# Nanobody variants against a Streptomyces SPOR domain-containing protein

A tryptophan on a β-strand was the most distinctive residue of the binding site on the target, a SPOR domain-containing protein from Streptomyces. All structures and binding effects described here were computed, not measured.

Target sequence: MSTLTAQMSSDGGPWRLYVVLYGESEWPTARFASGPVPTGADRREALAALGYEVVPGAEWAWIEDSQKPDDDSTPVVLIAAVDVREQEEVTA

Starting nanobody, numbered sequentially rather than by an antibody scheme: QWQLVESGGGLVQAGGSLRLSCTASGFRVSSKPMAWYRQTAGNEREWVAFIDILGRLPYAKSVKGRFTISRDNAKNTVYLQMNSLKPEDTAVYYCATDYWDPDTDIGRLYWGQGTPVTVSS

Structure prediction before any mutation:
């Protein structure tokens, strides 16, 4: 019902993480500093701040591409994606 | 430089079928979520179907069971197969993908020019 896709990518600059919301023109988005791949904990924390969590048992899938798709001498673009769901409302 | 070009629209009788195509340049359709939207005169664009990089294929309730989104990575093209068409499906159909504007740091949709579809009764 509420399973969505979160996608994270970088082409050498800042890492960008967003949740793909069909039917919306703007999507929940988080940014990480340029450099190292954000850790699993960093990603979970960012998703939680956006109101989402990784579906239990789901694993991040990684895709490699070139900045210019027909030119493999151009910088590598890394894209990752995972199944997420909206967090249930927290009861105190 | 990115470009999305929709094609395949036209006039069709109710109950008929059409296949729309969206060919991308400047990025690979396998690396981005891709969507179809539609717009009738005087209304906001309405989401129709989506395909993400994990292969999930959500549809708007009004088209589920009748429309199918698909992707051909070798042709860098996304399709919308529209079956059992109704007059209510009459609209301009747009292909869309995500765009991160590095100058403003805002994510938004990048649109094609659209392809008109008319379904006659």
């Amino acid at each position: 019902m509420s399973t969505l896709t979160a996608q994270m990518s970088s082409d050498g600059g800042p890492w960008r993480l967003y949740v793909v919301l069909y039917g919306e023109s703007e999507w929940p988005t988080a940014r990480f500093a340029s450099g190292p791949v954000p850790t699993g904990a960093d990603r979970r924390e960012a998703l939680a701040a956006l109101g989402y969590e990784v579906v239990p048992g789901a694993e991040w899938a990684w895709i490699e591409d070139s900045q210019k798709p027909d030119d493999d001498s151009t910088p590598v673009v890394l894209i990752a994606a995972v199944d997420v769901r909206e967090q249930e409302e927290v009861t105190a | 430089q990115w470009q999305l070009v929709e094609s395949g629209g036209g006039l069709v009788q109710a109950g008929g079928s059409l296949r729309l195509s969206c060919t991308a340049s400047g990025f690979r359709v396998s690396s981005k979520p891709m969507a179809w939207y539609r717009q009738t005169a005087g209304n906001e664009r309405e989401w129709v179907a989506f395909i993400d990089i994990l292969g999930r294929l959500p549809y708007a309730k009004s088209v589920k069971g009748r429309f199918t989104i698909s992707r051909d990575n070798a042709k860098n093209t996304v399709y919308l197969q529209m079956n059992s068409l109704k007059p209510e499906d009459t609209a301009v159909y747009y292909c869309a993908t995500d765009y991160w504007d590095p100058d403003t740091d805002i994510g938004r949709l990048y649109w094609g020019q659209g392809t008109p579809v008319t379904v006659s009764s």

In the starting model, that tryptophan, Trp27, lay against binder Asp98 and Leu109 of CDR3. CDR2 covered target Val20, Tyr22, Ile63 and Ala81, while CDR1 reached target Asp65. This design served as the first lead.

## Step 1: I53N

The I53N mutation decreased the binder's predicted affinity for the target. In CDR2, Ile53 had rested against target Gln7, Ile63 and Ala81. The mutant could not be placed reliably, but a polar amide probably suited this largely nonpolar patch less well.

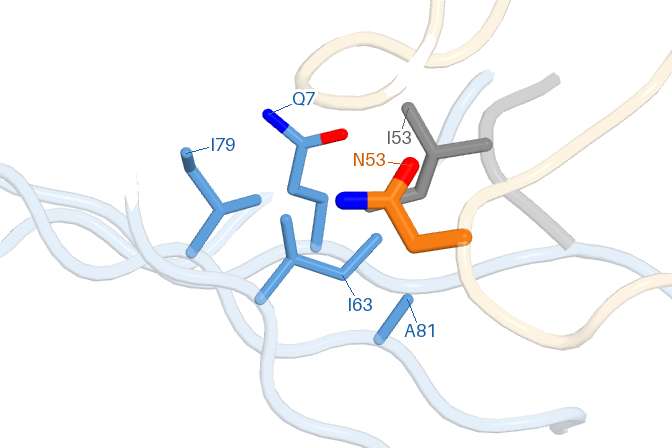
I53N is shown with the old side chain in gray, the new one in orange, and target Gln7, Ile63, Ile79 and Ala81 in blue. In every panel, a dashed line is a polar contact in that particular model; some don't hold up in repeat predictions, and the text doesn't count them.

## Step 2: K32E

The K32E mutant looked like a setback in the predictions. Lys32 of CDR1 had made no consistent contact with the target, and the mutant's binding position was uncertain, so the contacts did not explain the cost of reversing this charge.

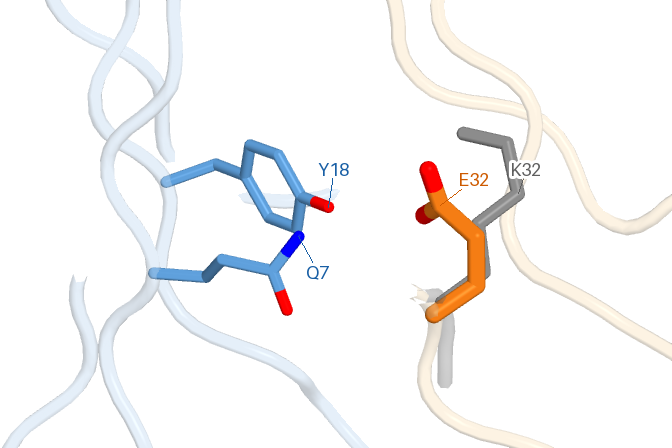
K32E is shown with target Gln7 and Tyr18.

## Step 3: D52H

Predicted affinity after D52H stood level with that of the current lead. Histidine kept this CDR2 position's hydrogen bond and packing with target Thr5 and made similar contacts with Tyr22. Binder Arg108 also gained a salt bridge to target Glu26, but the additions brought no net benefit.

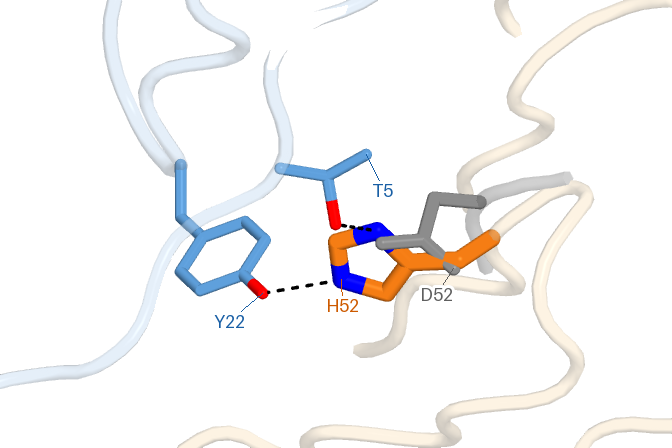
D52H is shown with target Thr5 and Tyr22.

## Step 4: D52Y/D98V

The D52Y/D98V pair did not appreciably alter computed affinity. Binder Tyr52 traded the hydrogen bond to target Thr5 for one to the Val20 backbone and lay across Thr5, Val20 and Tyr22. In CDR3, Val98 stayed against target Tyr18 and Trp27 but lacked aspartate's hydrogen bond to Tyr18. Gains and losses may have cancelled.

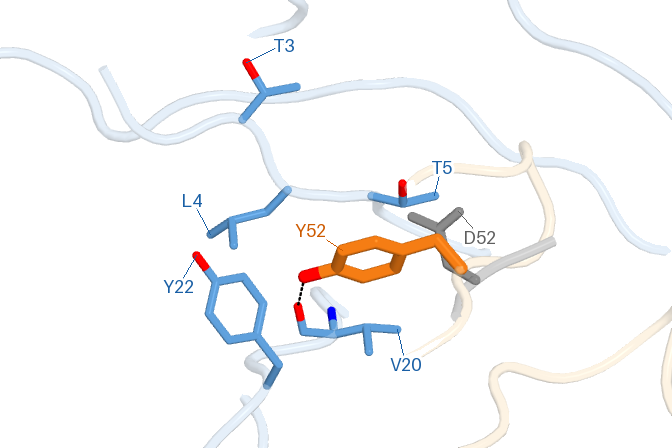
D52Y is shown among target residues including Thr5, Val20 and Tyr22.

## Step 5: P102E

As modelled, the P102E mutant looked like a wash. Pro102 in CDR3 had no regular partner, whereas glutamate formed a salt bridge with target Arg16. The attraction perhaps only repaid the cost of drawing both charges away from water.

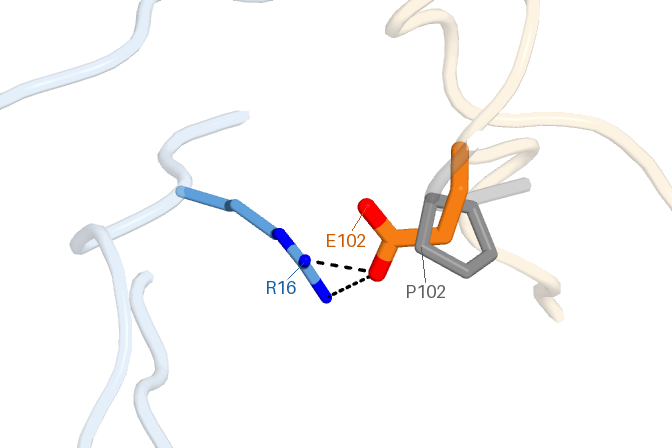
P102E is shown with target Arg16.

## Step 6: R56T

Predicted affinity after R56T fell below that of the current lead. Arg56 of CDR2 had stretched along target Thr3 and Leu4, hydrogen-bonded to Thr5 and the Leu4 backbone, and formed a salt bridge with Asp83. The mutant gave no dependable arrangement, but threonine was probably too short to span these partners.

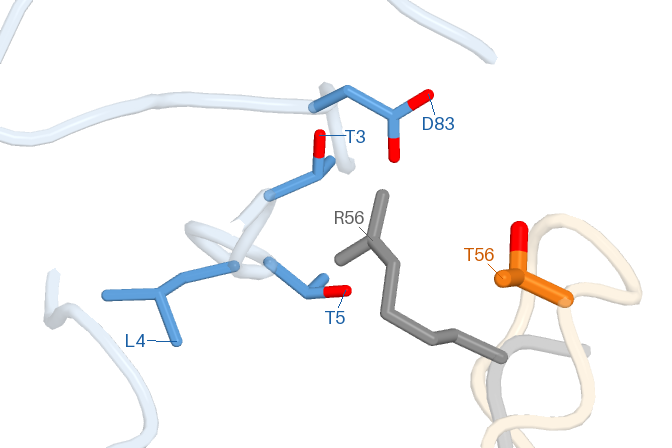
R56T is shown with target Thr3, Leu4, Thr5 and Asp83.

## Step 7: D98Y/L109S

Within CDR3, the D98Y/L109S pair left expected affinity about the same. Binder Tyr98 still touched target Trp27 but lost the contacts with Tyr18, and binder Ser109 gave up leucine's packing against Trp27. The contacts did not show why these losses were tolerated.

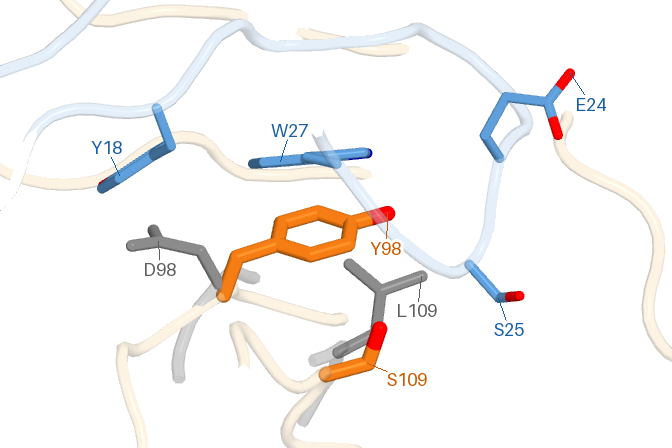
D98Y/L109S is shown with target Tyr18, Glu24, Ser25 and Trp27.

## Step 8: I53D

The I53D mutant looked like a large loss of predicted affinity, and no trustworthy complex emerged. Burying a charge where isoleucine had met target Ile63 and Ala81 would likely cost more than burying a neutral amide, consistent with the milder loss from asparagine.

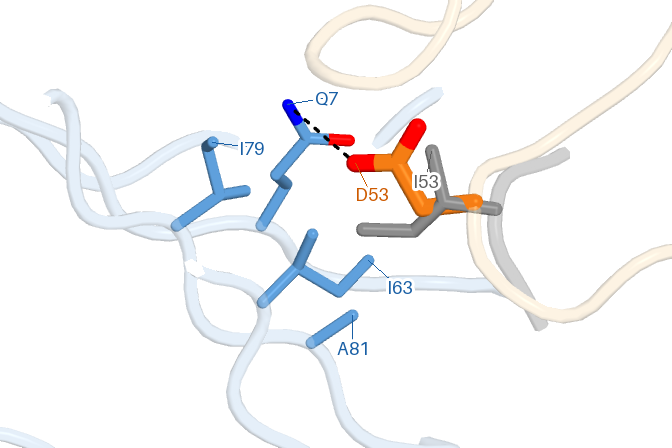
I53D is shown with target Gln7, Ile63, Ile79 and Ala81.

## Step 9: S31R/D105G

Computed affinity after S31R/D105G roughly matched that of the current lead. In CDR1, the new arginine replaced serine's hydrogen bond to target Asp65 with a salt bridge, bonded to the Glu64 backbone, and leaned on Ile63 and Ile79. In CDR3, glycine removed Asp105's salt bridge to target Arg31, possibly offsetting those gains.

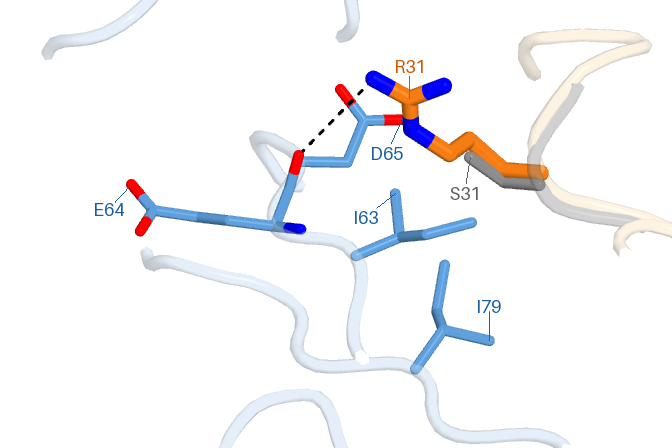
S31R is shown with target Ile63, Glu64, Asp65 and Ile79.

## Step 10: R56Q

The R56Q mutation made little difference to predicted affinity, and the starting design remained the current lead. Glutamine lost the salt bridge to target Asp83 but hydrogen-bonded to Thr5, Tyr22 and Asp83. Set beside R56T, this suggested that reach and hydrogen bonding mattered more here than charge.

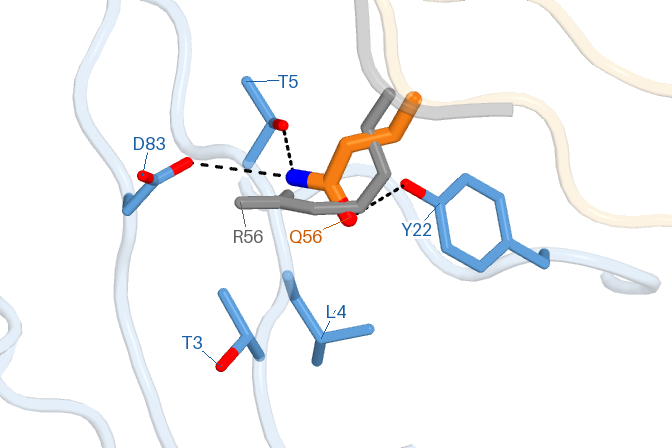
R56Q is shown among target residues including Thr5, Tyr22 and Asp83.

## Step 11: S31K/F50W

The S31K/F50W mutant looked like a large improvement in the predictions and became the current lead. In CDR2, Trp50 kept phenylalanine's contacts with target Val20 and Tyr22, and its larger ring also reached Trp27. In CDR1, Lys31 lay along target Asp65 and hydrogen-bonded to the Glu64 backbone, replacing serine's bond to Asp65.

Elsewhere, binder Tyr37 gained a hydrogen bond to the target's Tyr22 backbone, and binder Asp98 gained one to target Gln7, while binder Arg28 let go of target Asp65. Fuller aromatic packing was a plausible cause of the gain, but neither mutation was tested alone.

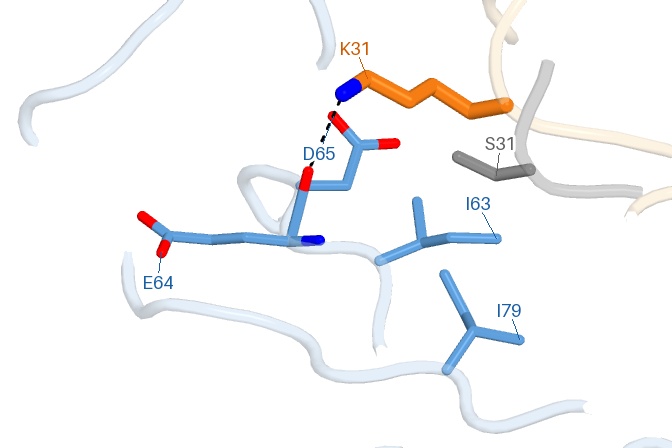
S31K is shown with target Ile63, Glu64, Asp65 and Ile79.

## Step 12: T104K

Predicted affinity after T104K stood above that of the current lead, and the mutation was carried forward. Thr104 in CDR3 had made no lasting target contact. The longer, positive lysine formed a salt bridge with target Glu26, the likely source of the benefit, and binder Ile106 settled against target Thr29.

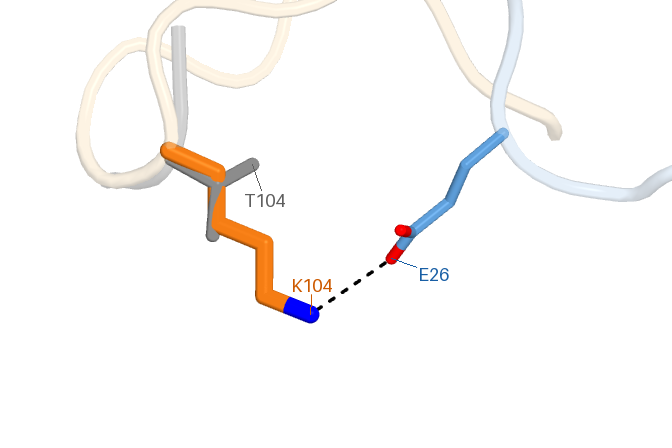
T104K is shown with target Glu26.

## Step 13: K104Q

The K104Q mutation lowered modelled affinity, so lysine stayed. Neutral glutamine only grazed target Glu26, and binder Ile106 lost its contact with target Thr29. Together with the threonine result, this pointed to a role for the positive charge.

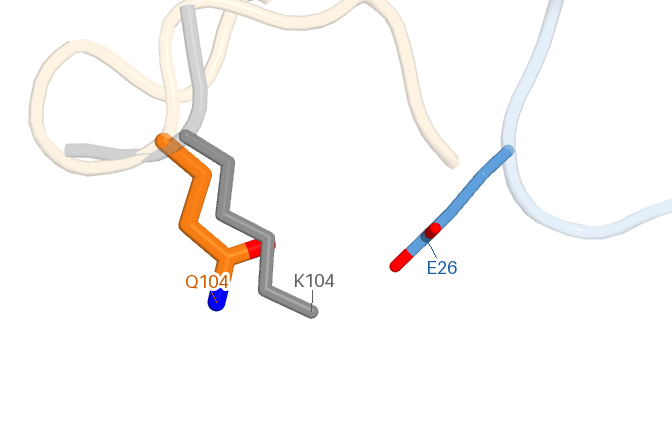
K104Q is shown with target Glu26.

## Step 14: R28Y/G107V

The R28Y/G107V mutant looked like a major setback for predicted binding and was dropped. In CDR1, Tyr28 rested on target Lys68 and Pro69 but lost the salt bridge that arginine now made with Asp70. In CDR3, Val107 kept glycine's backbone hydrogen bonds to target Trp27 and Thr29 and added packing against Tyr18 and Trp27.

However, binder Trp100 lost contact with target Thr29, and binder Ile106 with target Glu26. Either crowding of the loop or the missing salt bridge could have been responsible.

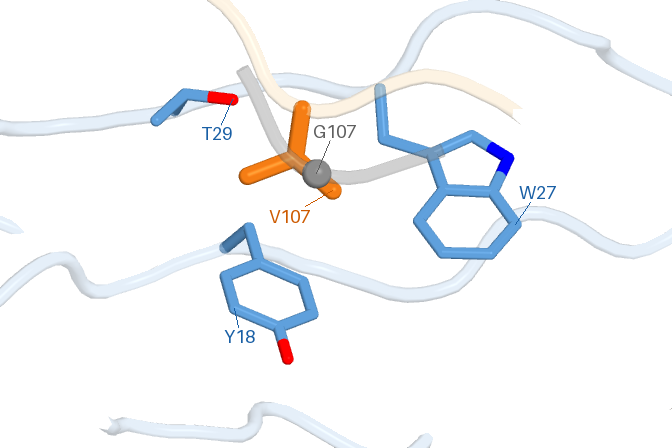
G107V is shown with target Tyr18, Trp27 and Thr29.

## Step 15: P33A

Expected affinity after P33A stayed level with that of the current lead, and proline was retained. Pro33 of CDR1 had sat against target Gln7, which the smaller alanine scarcely reached. That contact apparently contributed little.

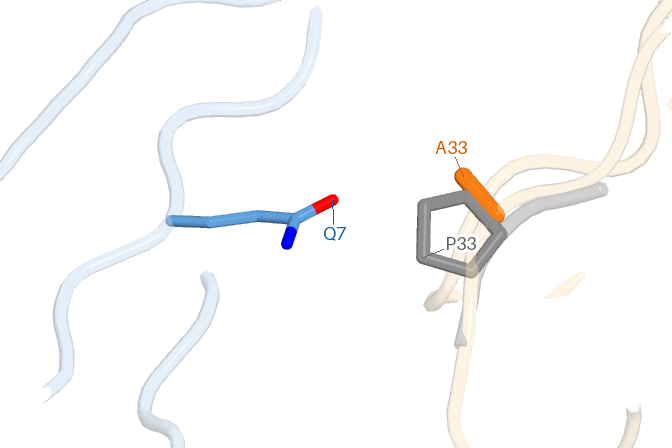
P33A is shown with target Gln7.

## Step 16: D52T

The D52T mutation increased predicted affinity and joined the current lead. Binder Asp52 had hydrogen-bonded to target Thr5, whereas threonine only brushed Thr5 and Tyr22, so the contacts did not explain the gain. Removing the charge was not a sufficient explanation either, since histidine and tyrosine (the latter alongside D98V) had not helped the starting design.

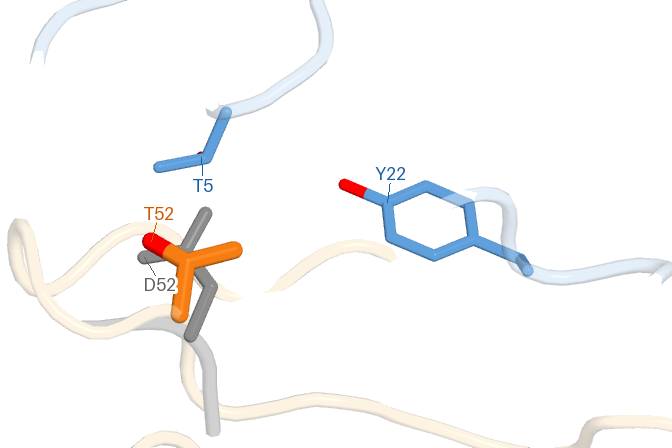
D52T is shown with target Thr5 and Tyr22.

## Step 17: W50S

The W50S mutant looked far weaker in the predictions and was set aside. Binder Trp50 had spanned target Val20, Tyr22 and Trp27, but serine touched only Tyr22. The small polar side chain probably left a gap over this hydrophobic surface.

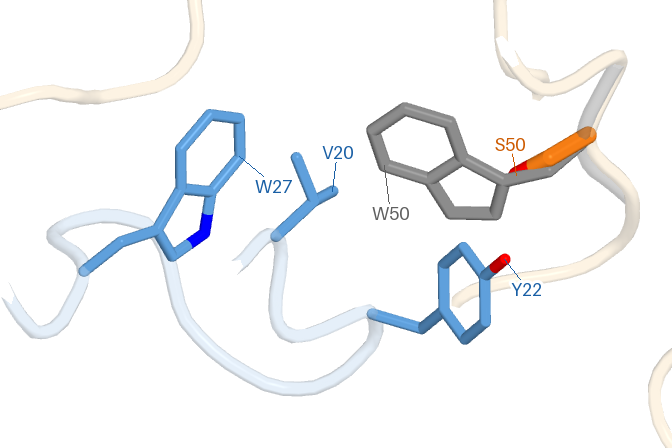
W50S is shown with target Val20, Tyr22 and Trp27.

## The best design and what the predictions favored

The best design carried S31K/F50W/D52T/T104K. It was predicted to bind far better than the start, and its interface was modelled with confidence.

Final sequence: QWQLVESGGGLVQAGGSLRLSCTASGFRVSKKPMAWYRQTAGNEREWVAWITILGRLPYAKSVKGRFTISRDNAKNTVYLQMNSLKPEDTAVYYCATDYWDPDKDIGRLYWGQGTPVTVSS

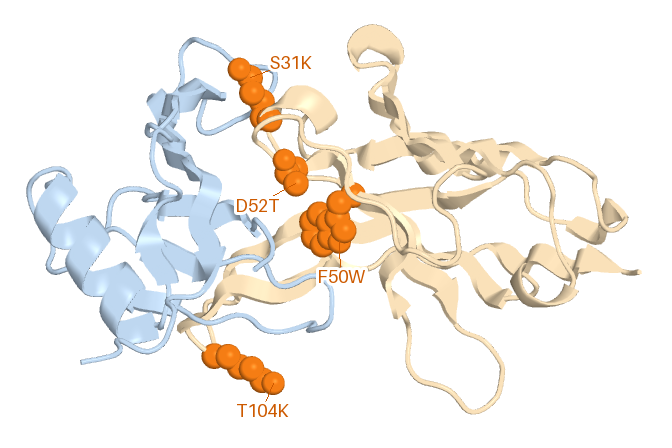
The whole final complex is shown with the target in pale blue, the binder in pale orange, and the side chains that differ from the start as orange spheres.

The predictions favored hydrophobic anchors in CDR2: a large aromatic at binder position 50, covering target Val20, Tyr22 and Trp27, and a nonpolar side chain at 53, against target Gln7 and Ile63. In CDR3, binder Gly107 and Leu109 paired backbone to backbone with target Trp27 and Ser25.

Around these, the preferred binder residues were a positive lysine at 104 facing target Glu26, a long polar side chain at 56 reaching target Asp83, and threonine at 52. Lysine at binder position 31, beside target Glu64 and Asp65, also fitted, although its own contribution was not isolated.

The binder changes to avoid, by these predictions, were a polar or especially an acidic residue at 53, a small one at 50, a short one at 56, glutamate at 32, loss of the charge at 104, and the R28Y/G107V combination. Extra contacts alone did not ensure higher predicted affinity.